Scientist: Which surface of this Rhizobium integrase does the antibody Fv cover?

The target is MSNPLTWRDDIYRRLAKSGAVDVGAVYPPKAGGRLWRWRIWLTASGTKAEGTSGTEAEAQRRVEERFQQFLTAASLSPSGSD

The starting design is VH: QVQLQQSGPGLVKPSGTLSLTCAVSGASINSQDYYSWVRQSPGRGLEWIGGIEVDDPALYSPSLKSRVTMSVDQPKNQFSLHLTSVTAADTAVYYCARIETGSDYWGQGTLVTVSS VL: DIQLTQSPSSLSVSVGDRVTITCRASQAIGNYLAWYQQKPGKAPKLLLYAASSLASGVPSRFSGSGSGTDFTLTISSLQPEDFATYYCQHAYSNFFFGGGTKVEIK

Co-folded model of the target and the binder:
């Protein structure tokens, strides 16, 4: 199943986009920390909408996983699944 | 069009509190944008004071952290800066900013003078 | 804390010159680096973000490069309206500015 998210550069973060919609972001470490933060603005019941990871790539994967969980919970499918 | 209008007193006594407000027009303050205060001493460079996303704790410059508070008032569409225990070293032009994807909006600046 | 060192601190140049300004971070910041232009009595204006992405409305004579610790702002052919002070800022951990580079008429 292909990942429907694209990642766009922003000033202080990277945005996860589904088409024209901003669905999440990753943030570099702050306040001298070493952990990346991730956030998703679409929630599935019982799932965390934010967290941390040791690398940018892992933080992006966490957003992608949560977006997939949201699609499943909302009964949405990628194009061509009918 | 998005515009930022600063307000607040331009003269503060030593040991007092510097208080500035930035009113946003043309768009609502939302949880996904970054709101910041920056200052510039006369004839000097830019200094980041702090910033906030609405639903997150504010992040402050380490050198000012013990004296600074920022807040957002979403119903009034405003965000504010408070700096306590000011000295002459806090005399500067203060700017508010709203940072969006690929764009920035700034207030016109407020000269705040700390003087007896 | 991640500090930024800009060089040079000032430049004396002519219209049409190619201008190069550098910014060095004390630790790696990926491409989380922005450039601002500031004219006397005015607020800063975003020129570039993510090291090389042009902000809205910024002329293409402005370009940026770099990743990690070493970054460059280039003005390919300086115009009269480009005489200003330029600042880098990282957006990695603390949003600190560099010391600035004043670009002046020769």
């Amino acid at each position: 199943m292909s990942n429907p998210l694209t990642w766009r550069d922003d000033i202080y973060r990277r945005l996860a986009k589904s088409g024209a919609v901003d669905v999440g972001a990753v943030y570099p470490p702050k306040a001298g920390g070493r952990l990346w933060r991730w956030r998703i603005w679409l929630t599935a019941s019982g799932t965390k909408a934010e967290g941390t990871s040791g690398t940018e790539a892992e933080a992006q994967r966490r957003v992608e996983e949560r977006f997939q969980q949201f699609l499943t919970a909302a009964s949405l499918s990628p194009s061509g699944s009918d | 069009q998005v515009q930022l209008q600063q307000s607040g007193p331009g003269l503060v006594k030593p040991s007092g509190t510097l208080s500035l407000t930035c009113a946003v027009s043309g768009a609502s303050i939302n949880s996904q944008d970054y709101y910041s205060w920056v200052r510039q001493s006369p004839g000097r460079g830019l200094e980041w004071i702090g910033g906030i996303e609405v639903d997150d704790p504010a992040l402050y410059s380490p050198s000012l952290k013990s004296r600074v508070t920022m807040s957002v008032d979403q119903p009034k569409n405003q965000f504010s800066l408070h700096l306590t225990s000011v000295t002459a070293a806090d005399t500067a032009v203060y700017y508010c900013a709203r940072i969006e994807t690929g764009s920035d909006y700034w207030g016109q600046g407020t000269l705040v003078t700390v003087s007896s | 804390d991640i500090q930024l060192t800009q060089s040079p601190s000032s430049l004396s140049v002519s219209v049409g010159d190619r201008v190069t300004i550098t910014c060095r971070a004390s630790q790696a910041i990926g491409n989380y680096l922005a450039w601002y232009q500031q004219k006397p009595g005015k607020a800063p204006k975003l020129l570039l973000y993510a090291a090389s992405s042009l902000a809205s409305g910024v002329p293409s004579r402005f370009s940026g490069s770099g990743s990690g610790t070493d970054f460059t702002l280039t003005i390919s052919s300086l115009q009269p309206e480009d005489f200003a002070t330029y600042y880098c800022q990282h957006a990695y951990s603390n949003f600190f500015f560099g010391g600035g580079t004043k670009v002046e008429i020769k």

Colleague: Mostly loops and neighbouring strands: nonpolar and aromatic Ile11, Tyr12, Pro28 and Trp36, acidic Asp9 and Asp10, and several arginines. Residues without a chain label are the target's, and each chain is numbered sequentially. The structures and binding changes are predictions, not measurements.

Scientist: What about heavy-chain glutamate 53 to tryptophan and leucine 59 to phenylalanine, with light-chain tyrosine 92 to lysine?

Colleague: The glutamate hydrogen-bonds to Tyr12 and pairs with Arg13 and Arg39, the leucine meets Lys30, and the tyrosine covers Pro28, Pro29 and Trp36. The mutant ranks lower. Phenylalanine keeps Lys30, but tryptophan forfeits the salt bridges and lysine retains only Pro28, both plausible costs.

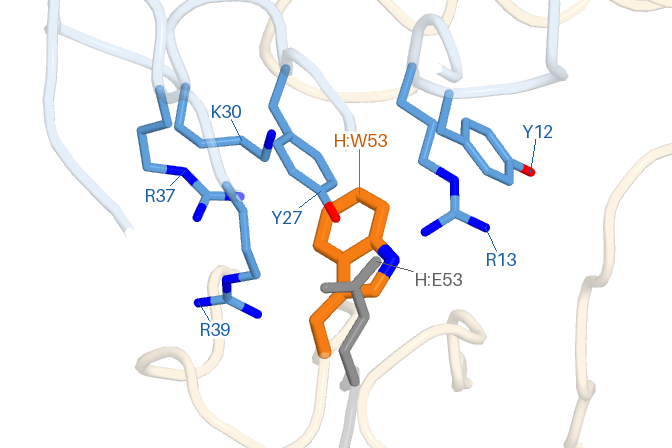
Heavy-chain glutamate 53 (gray) to tryptophan (orange), with target Tyr12, Arg13 and Arg39 (blue). Here and below, any dashes link polar atoms that lie close in one sampled model; the text counts only contacts that most of the models share.

Scientist: And heavy-chain tyrosine 34 to leucine, with light-chain serine 93 to glycine?

Colleague: The originals touch Tyr12 and Lys30, respectively. This is a better predicted binder and becomes the working design. Leucine still meets Tyr12, while glycine forms a backbone-to-backbone hydrogen bond with Pro29. Glycine's flexibility may allow that approach, though either mutation could be responsible.

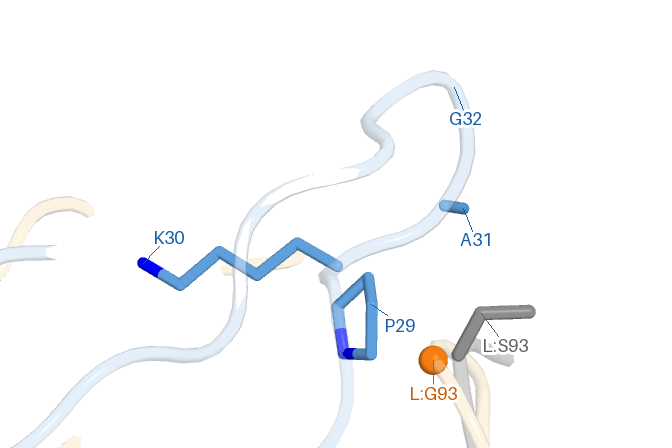
Light-chain serine 93 to glycine, with Pro29 and Lys30.

Scientist: Heavy-chain serine 103 to asparagine, with light-chain phenylalanine 95 to threonine?

Colleague: The serine grazes Ile11, and the phenylalanine rests against Tyr12. The mutant ranks far lower. No reliable bound structure emerges, so lost aromatic packing is only a possible cause.

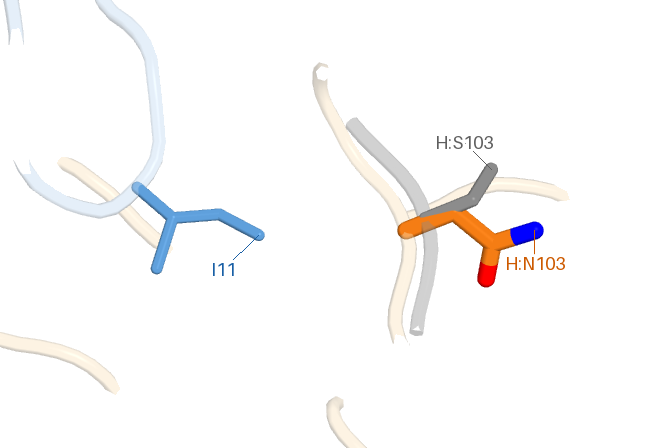
Heavy-chain serine 103 to asparagine, with Ile11.

Scientist: What of heavy-chain serine 103 to arginine, plus light-chain alanine 50 and asparagine 94 both to aspartate?

Colleague: The alanine contacts Asp9, while the serine skims Ile11 and the asparagine Ala31. This is expected to be a much weaker binder. Light-chain Asp50 pairs with Arg14 but sits close to Asp9, where repulsion may outweigh that gain.

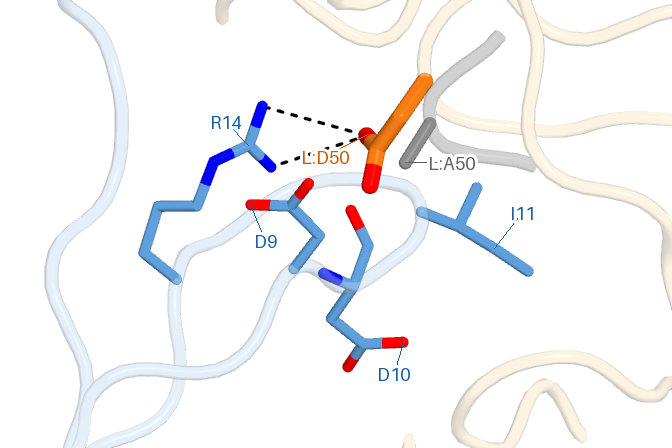
Light-chain alanine 50 to aspartate, with Asp9 and Arg14.

Scientist: Heavy-chain aspartate 33 to leucine, with light-chain tyrosine 32 to aspartate and tyrosine 49 to isoleucine?

Colleague: Heavy-chain Asp33 brushes Tyr12 and Arg13. Light-chain Tyr32 lies against Tyr12, Arg13, Arg14, Pro28 and Trp36, and light-chain Tyr49 against Asp10 and Ile11. The mutant is a far poorer predicted binder. Its placement is uncertain, but removing two rings probably strips away important packing.

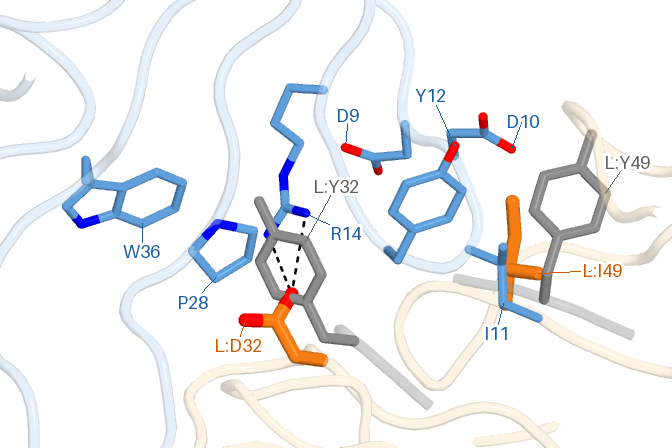
Light-chain tyrosine 32 to aspartate and tyrosine 49 to isoleucine, with Ile11, Tyr12 and Trp36.

Scientist: How about heavy-chain serine 103 to leucine and light-chain asparagine 94 to isoleucine?

Colleague: The originals scarcely reach Ile11 and Ala31. The ranking is about level, so the working design stays. Isoleucine meets Lys30 and leucine finds no lasting partner, suggesting both positions are peripheral.

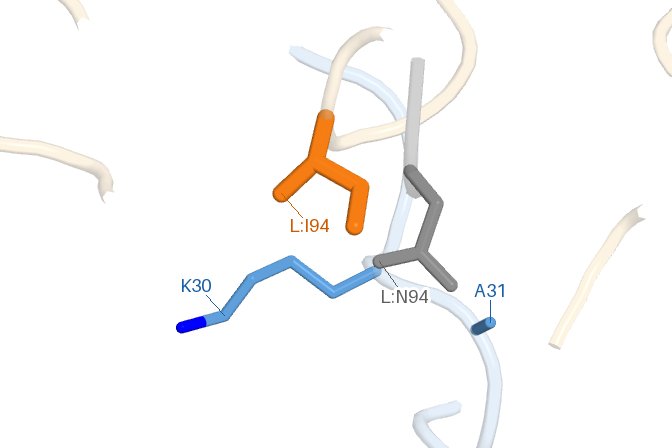
Light-chain asparagine 94 to isoleucine, with Lys30 and Ala31.

Scientist: Heavy-chain threonine 101 to serine, with light-chain tyrosine 32 to phenylalanine?

Colleague: The threonine hydrogen-bonds to Arg13 and Asp22, the tyrosine to Arg14. This ranks higher and becomes the working design. Phenylalanine keeps the ring's packing without the hydrogen bond, and serine makes only glancing contacts. Those polar bonds seem dispensable, but the contacts don't explain the gain.

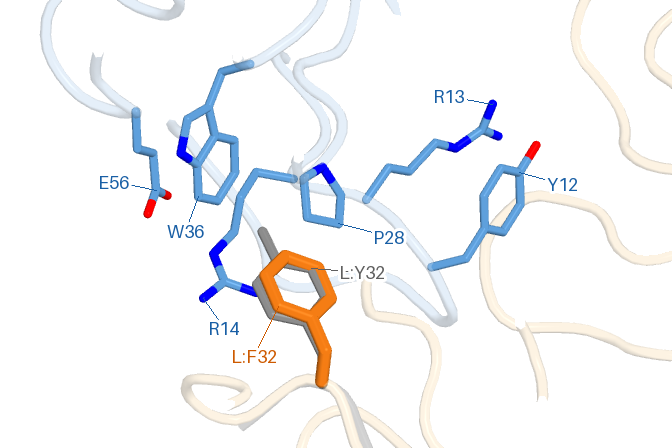
Light-chain tyrosine 32 to phenylalanine, with Arg14, Pro28 and Trp36.

Scientist: And heavy-chain aspartate 33 to asparagine, with light-chain phenylalanine 32 to arginine?

Colleague: The aspartate is marginal, whereas the ring spans the patch from Tyr12 to Trp36. A much weaker binder is expected. Arginine pairs with Asp9 but approaches positive Arg14 and keeps only the Pro28 packing. A salt bridge apparently cannot replace the ring.

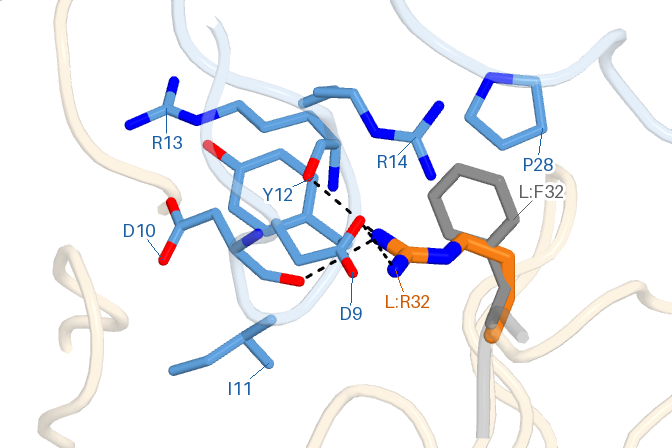
Light-chain phenylalanine 32 to arginine, with Asp9, Arg14 and Pro28.

Scientist: Heavy-chain leucine 34 to isoleucine and aspartate 56 to glutamine?

Colleague: The leucine touches Tyr12, and the aspartate pairs with Arg37 and Arg39 near acidic Glu50. The mutant ranks about the same and isn't kept. Isoleucine retains Tyr12, and glutamine hydrogen-bonds to Glu50, so relieved repulsion may offset the lost salt bridges.

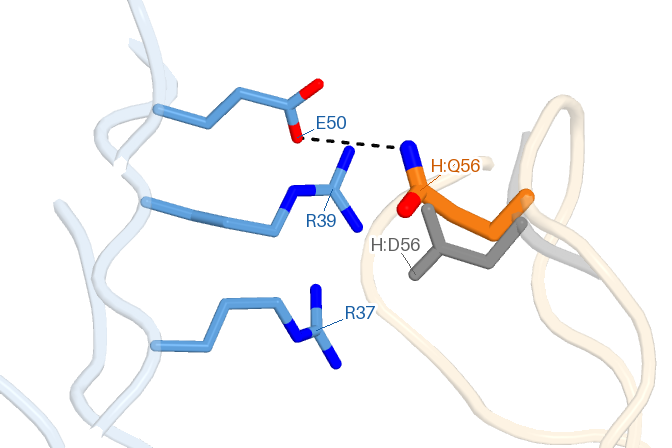
Heavy-chain aspartate 56 to glutamine, with Arg37, Arg39 and Glu50.

Scientist: What about heavy-chain glutamate 53 to glutamine and glutamate 100 to arginine?

Colleague: The first now bonds with Tyr12 and Arg37, while the second grazes Asp10, Ile11 and Arg13. This is a poorer predicted binder. Glutamine hydrogen-bonds to Tyr27 instead, and arginine hardly reaches Asp22. Losing the charge pair with Arg37 probably contributes.

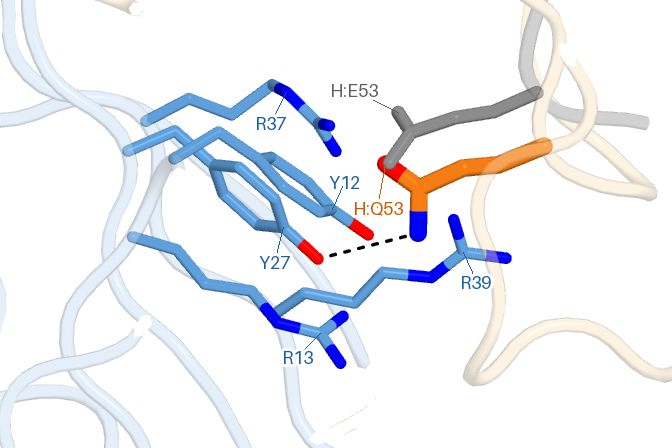
Heavy-chain glutamate 53 to glutamine, with Tyr12, Tyr27 and Arg37.

Scientist: Heavy-chain proline 57 to valine, with light-chain alanine 50 to serine?

Colleague: The proline has no consistent target contact, and the alanine meets Asp9. The mutant ranks lower. Serine keeps Asp9 and adds a hydrogen bond to the Asp10 backbone, so the contacts offer no explanation. Perhaps the proline helps shape its loop.

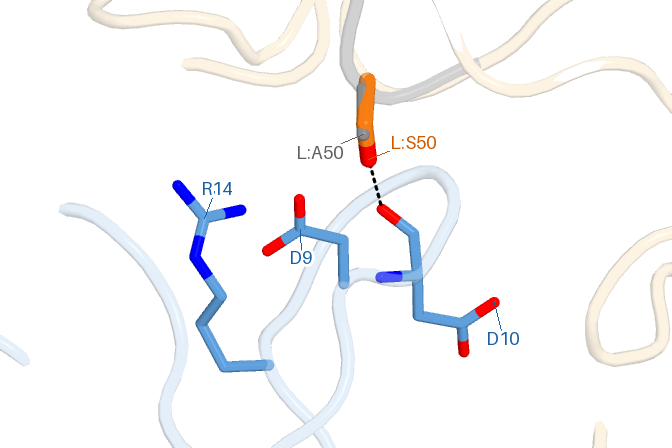
Light-chain alanine 50 to serine, with Asp9 and Asp10.

Scientist: Heavy-chain aspartate 33 to asparagine, plus light-chain glycine 93 to glutamate and phenylalanine 95 to histidine?

Colleague: The aspartate brushes Tyr12 and Arg13, the glycine bonds to Pro29, and the phenylalanine flanks Tyr12. This is expected to be a weaker binder. Glutamate touches Lys30 without the Pro29 bond, and histidine offers Tyr12 a more polar ring. Either could hurt.

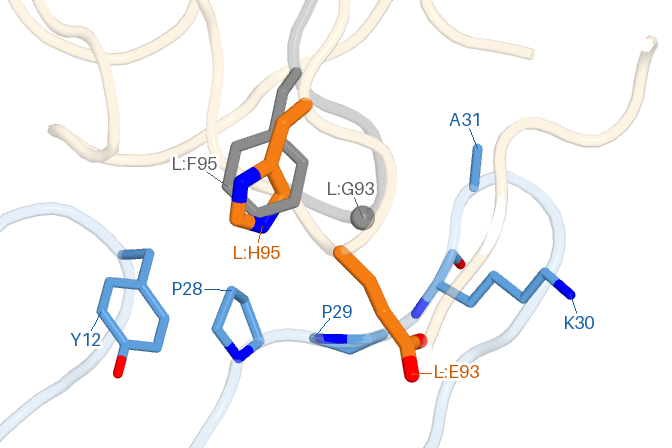
Light-chain glycine 93 to glutamate and phenylalanine 95 to histidine, with Tyr12, Pro29 and Lys30.

Scientist: And light-chain phenylalanine 32 to tyrosine and glycine 93 to serine, restoring the starting residues?

Colleague: The ring covers the patch around Pro28, and the glycine holds Pro29. The mutant ranks far lower. Tyrosine packs similarly, while serine trades the backbone bond for contact with Lys30. That bond is the clearer suspect, although the tyrosine hydroxyl may also matter.

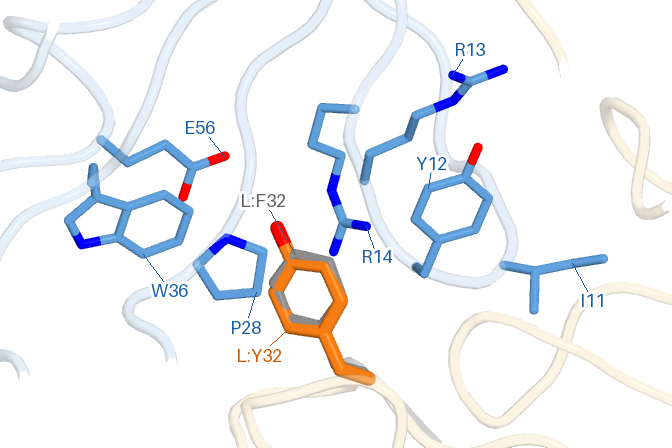
Light-chain phenylalanine 32 to tyrosine, with Arg14, Pro28 and Trp36.

Scientist: Light-chain tyrosine 49 to arginine and asparagine 94 to leucine?

Colleague: This framework tyrosine lies over Asp10 and Ile11, and the asparagine skims Ala31. The result is a poorer predicted binder. Leucine settles against Ala31. Arginine keeps the tyrosine's partners and bonds to the Asp9 backbone, but nearby Arg8 may repel it.

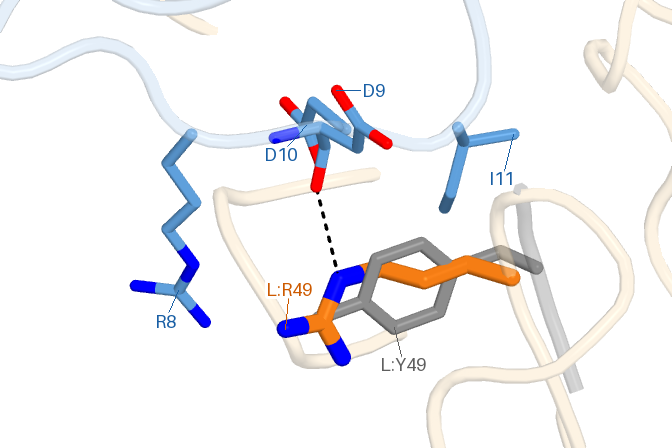
Light-chain tyrosine 49 to arginine, with Arg8, Asp10 and Ile11.

Scientist: Heavy-chain serine 31 to asparagine, with light-chain glycine 30 to leucine and serine 53 to threonine?

Colleague: Only the heavy-chain serine has a steady contact, a backbone hydrogen bond with Arg39. The mutant is expected to be a stronger binder and becomes the working design. Asparagine adds a backbone bond with Trp41, leucine leans against Trp36, and threonine stays uninvolved. Engaging either tryptophan could account for the gain.

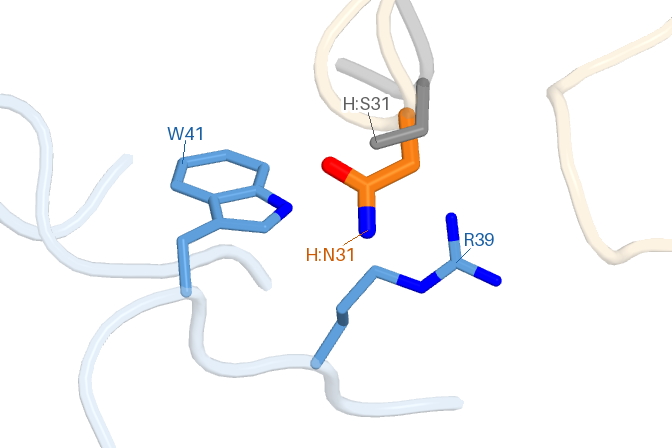
Heavy-chain serine 31 to asparagine, with Arg39 and Trp41.

Scientist: What of heavy-chain asparagine 31 to methionine and glutamate 53 to arginine, with light-chain glycine 93 to tyrosine?

Colleague: The asparagine bonds with Arg39 and Trp41, the glutamate with Tyr12 and Arg37, and the glycine with Pro29. This ranks lower. Tyrosine lies along Pro29 to Ala31, but those bonds disappear and arginine faces Arg37 and Arg39, probably adding repulsion.

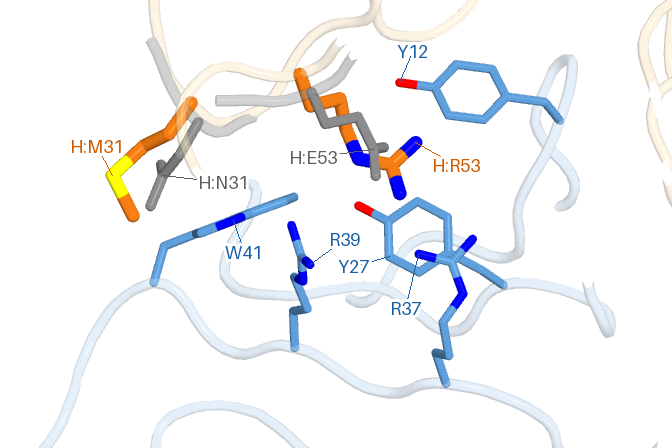
Heavy-chain glutamate 53 to arginine and asparagine 31 to methionine, with Arg37, Arg39 and Trp41.

Scientist: Which design ranks best overall?

Colleague: The working design, carrying heavy-chain Asn31, Leu34 and Ser101, and light-chain Leu30, Phe32, Thr53 and Gly93. It ranks far higher than the start, with a confidently modelled interface.

Its sequence is VH: QVQLQQSGPGLVKPSGTLSLTCAVSGASINNQDLYSWVRQSPGRGLEWIGGIEVDDPALYSPSLKSRVTMSVDQPKNQFSLHLTSVTAADTAVYYCARIESGSDYWGQGTLVTVSS VL: DIQLTQSPSSLSVSVGDRVTITCRASQAILNFLAWYQQKPGKAPKLLLYAASTLASGVPSRFSGSGSGTDFTLTISSLQPEDFATYYCQHAYGNFFFGGGTKVEIK

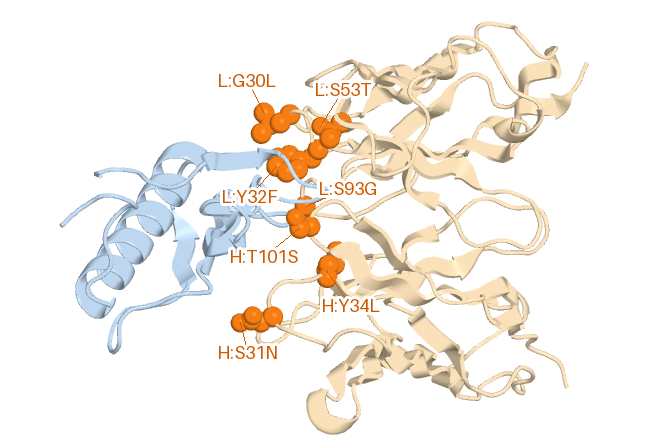
The final complex, with the target pale blue, the binder pale orange and side chains differing from the start as orange spheres.

Scientist: So what does this target want from a binder?

Colleague: The mutations come in groups, so individual roles are inferred. The predictions favor nonpolar packing around Ile11 and Tyr12, from heavy-chain Leu34 and Ile99 and light-chain Leu46, Tyr49 and Phe95. Around Pro28, Pro29 and Trp36, they favor aromatic light-chain Phe32 and Tyr92, nonpolar light-chain Leu30, and light-chain Gly93 for its backbone bond. Heavy-chain Glu53 supplies an acid facing the arginines, and heavy-chain Asn31 makes backbone bonds with Arg39 and Trp41.

They disfavor replacing the contacting rings with small or charged side chains, enlarging light-chain position 93, and putting like charges together: an acid beside Asp9, or arginine beside Arg8, Arg14, Arg37 or Arg39.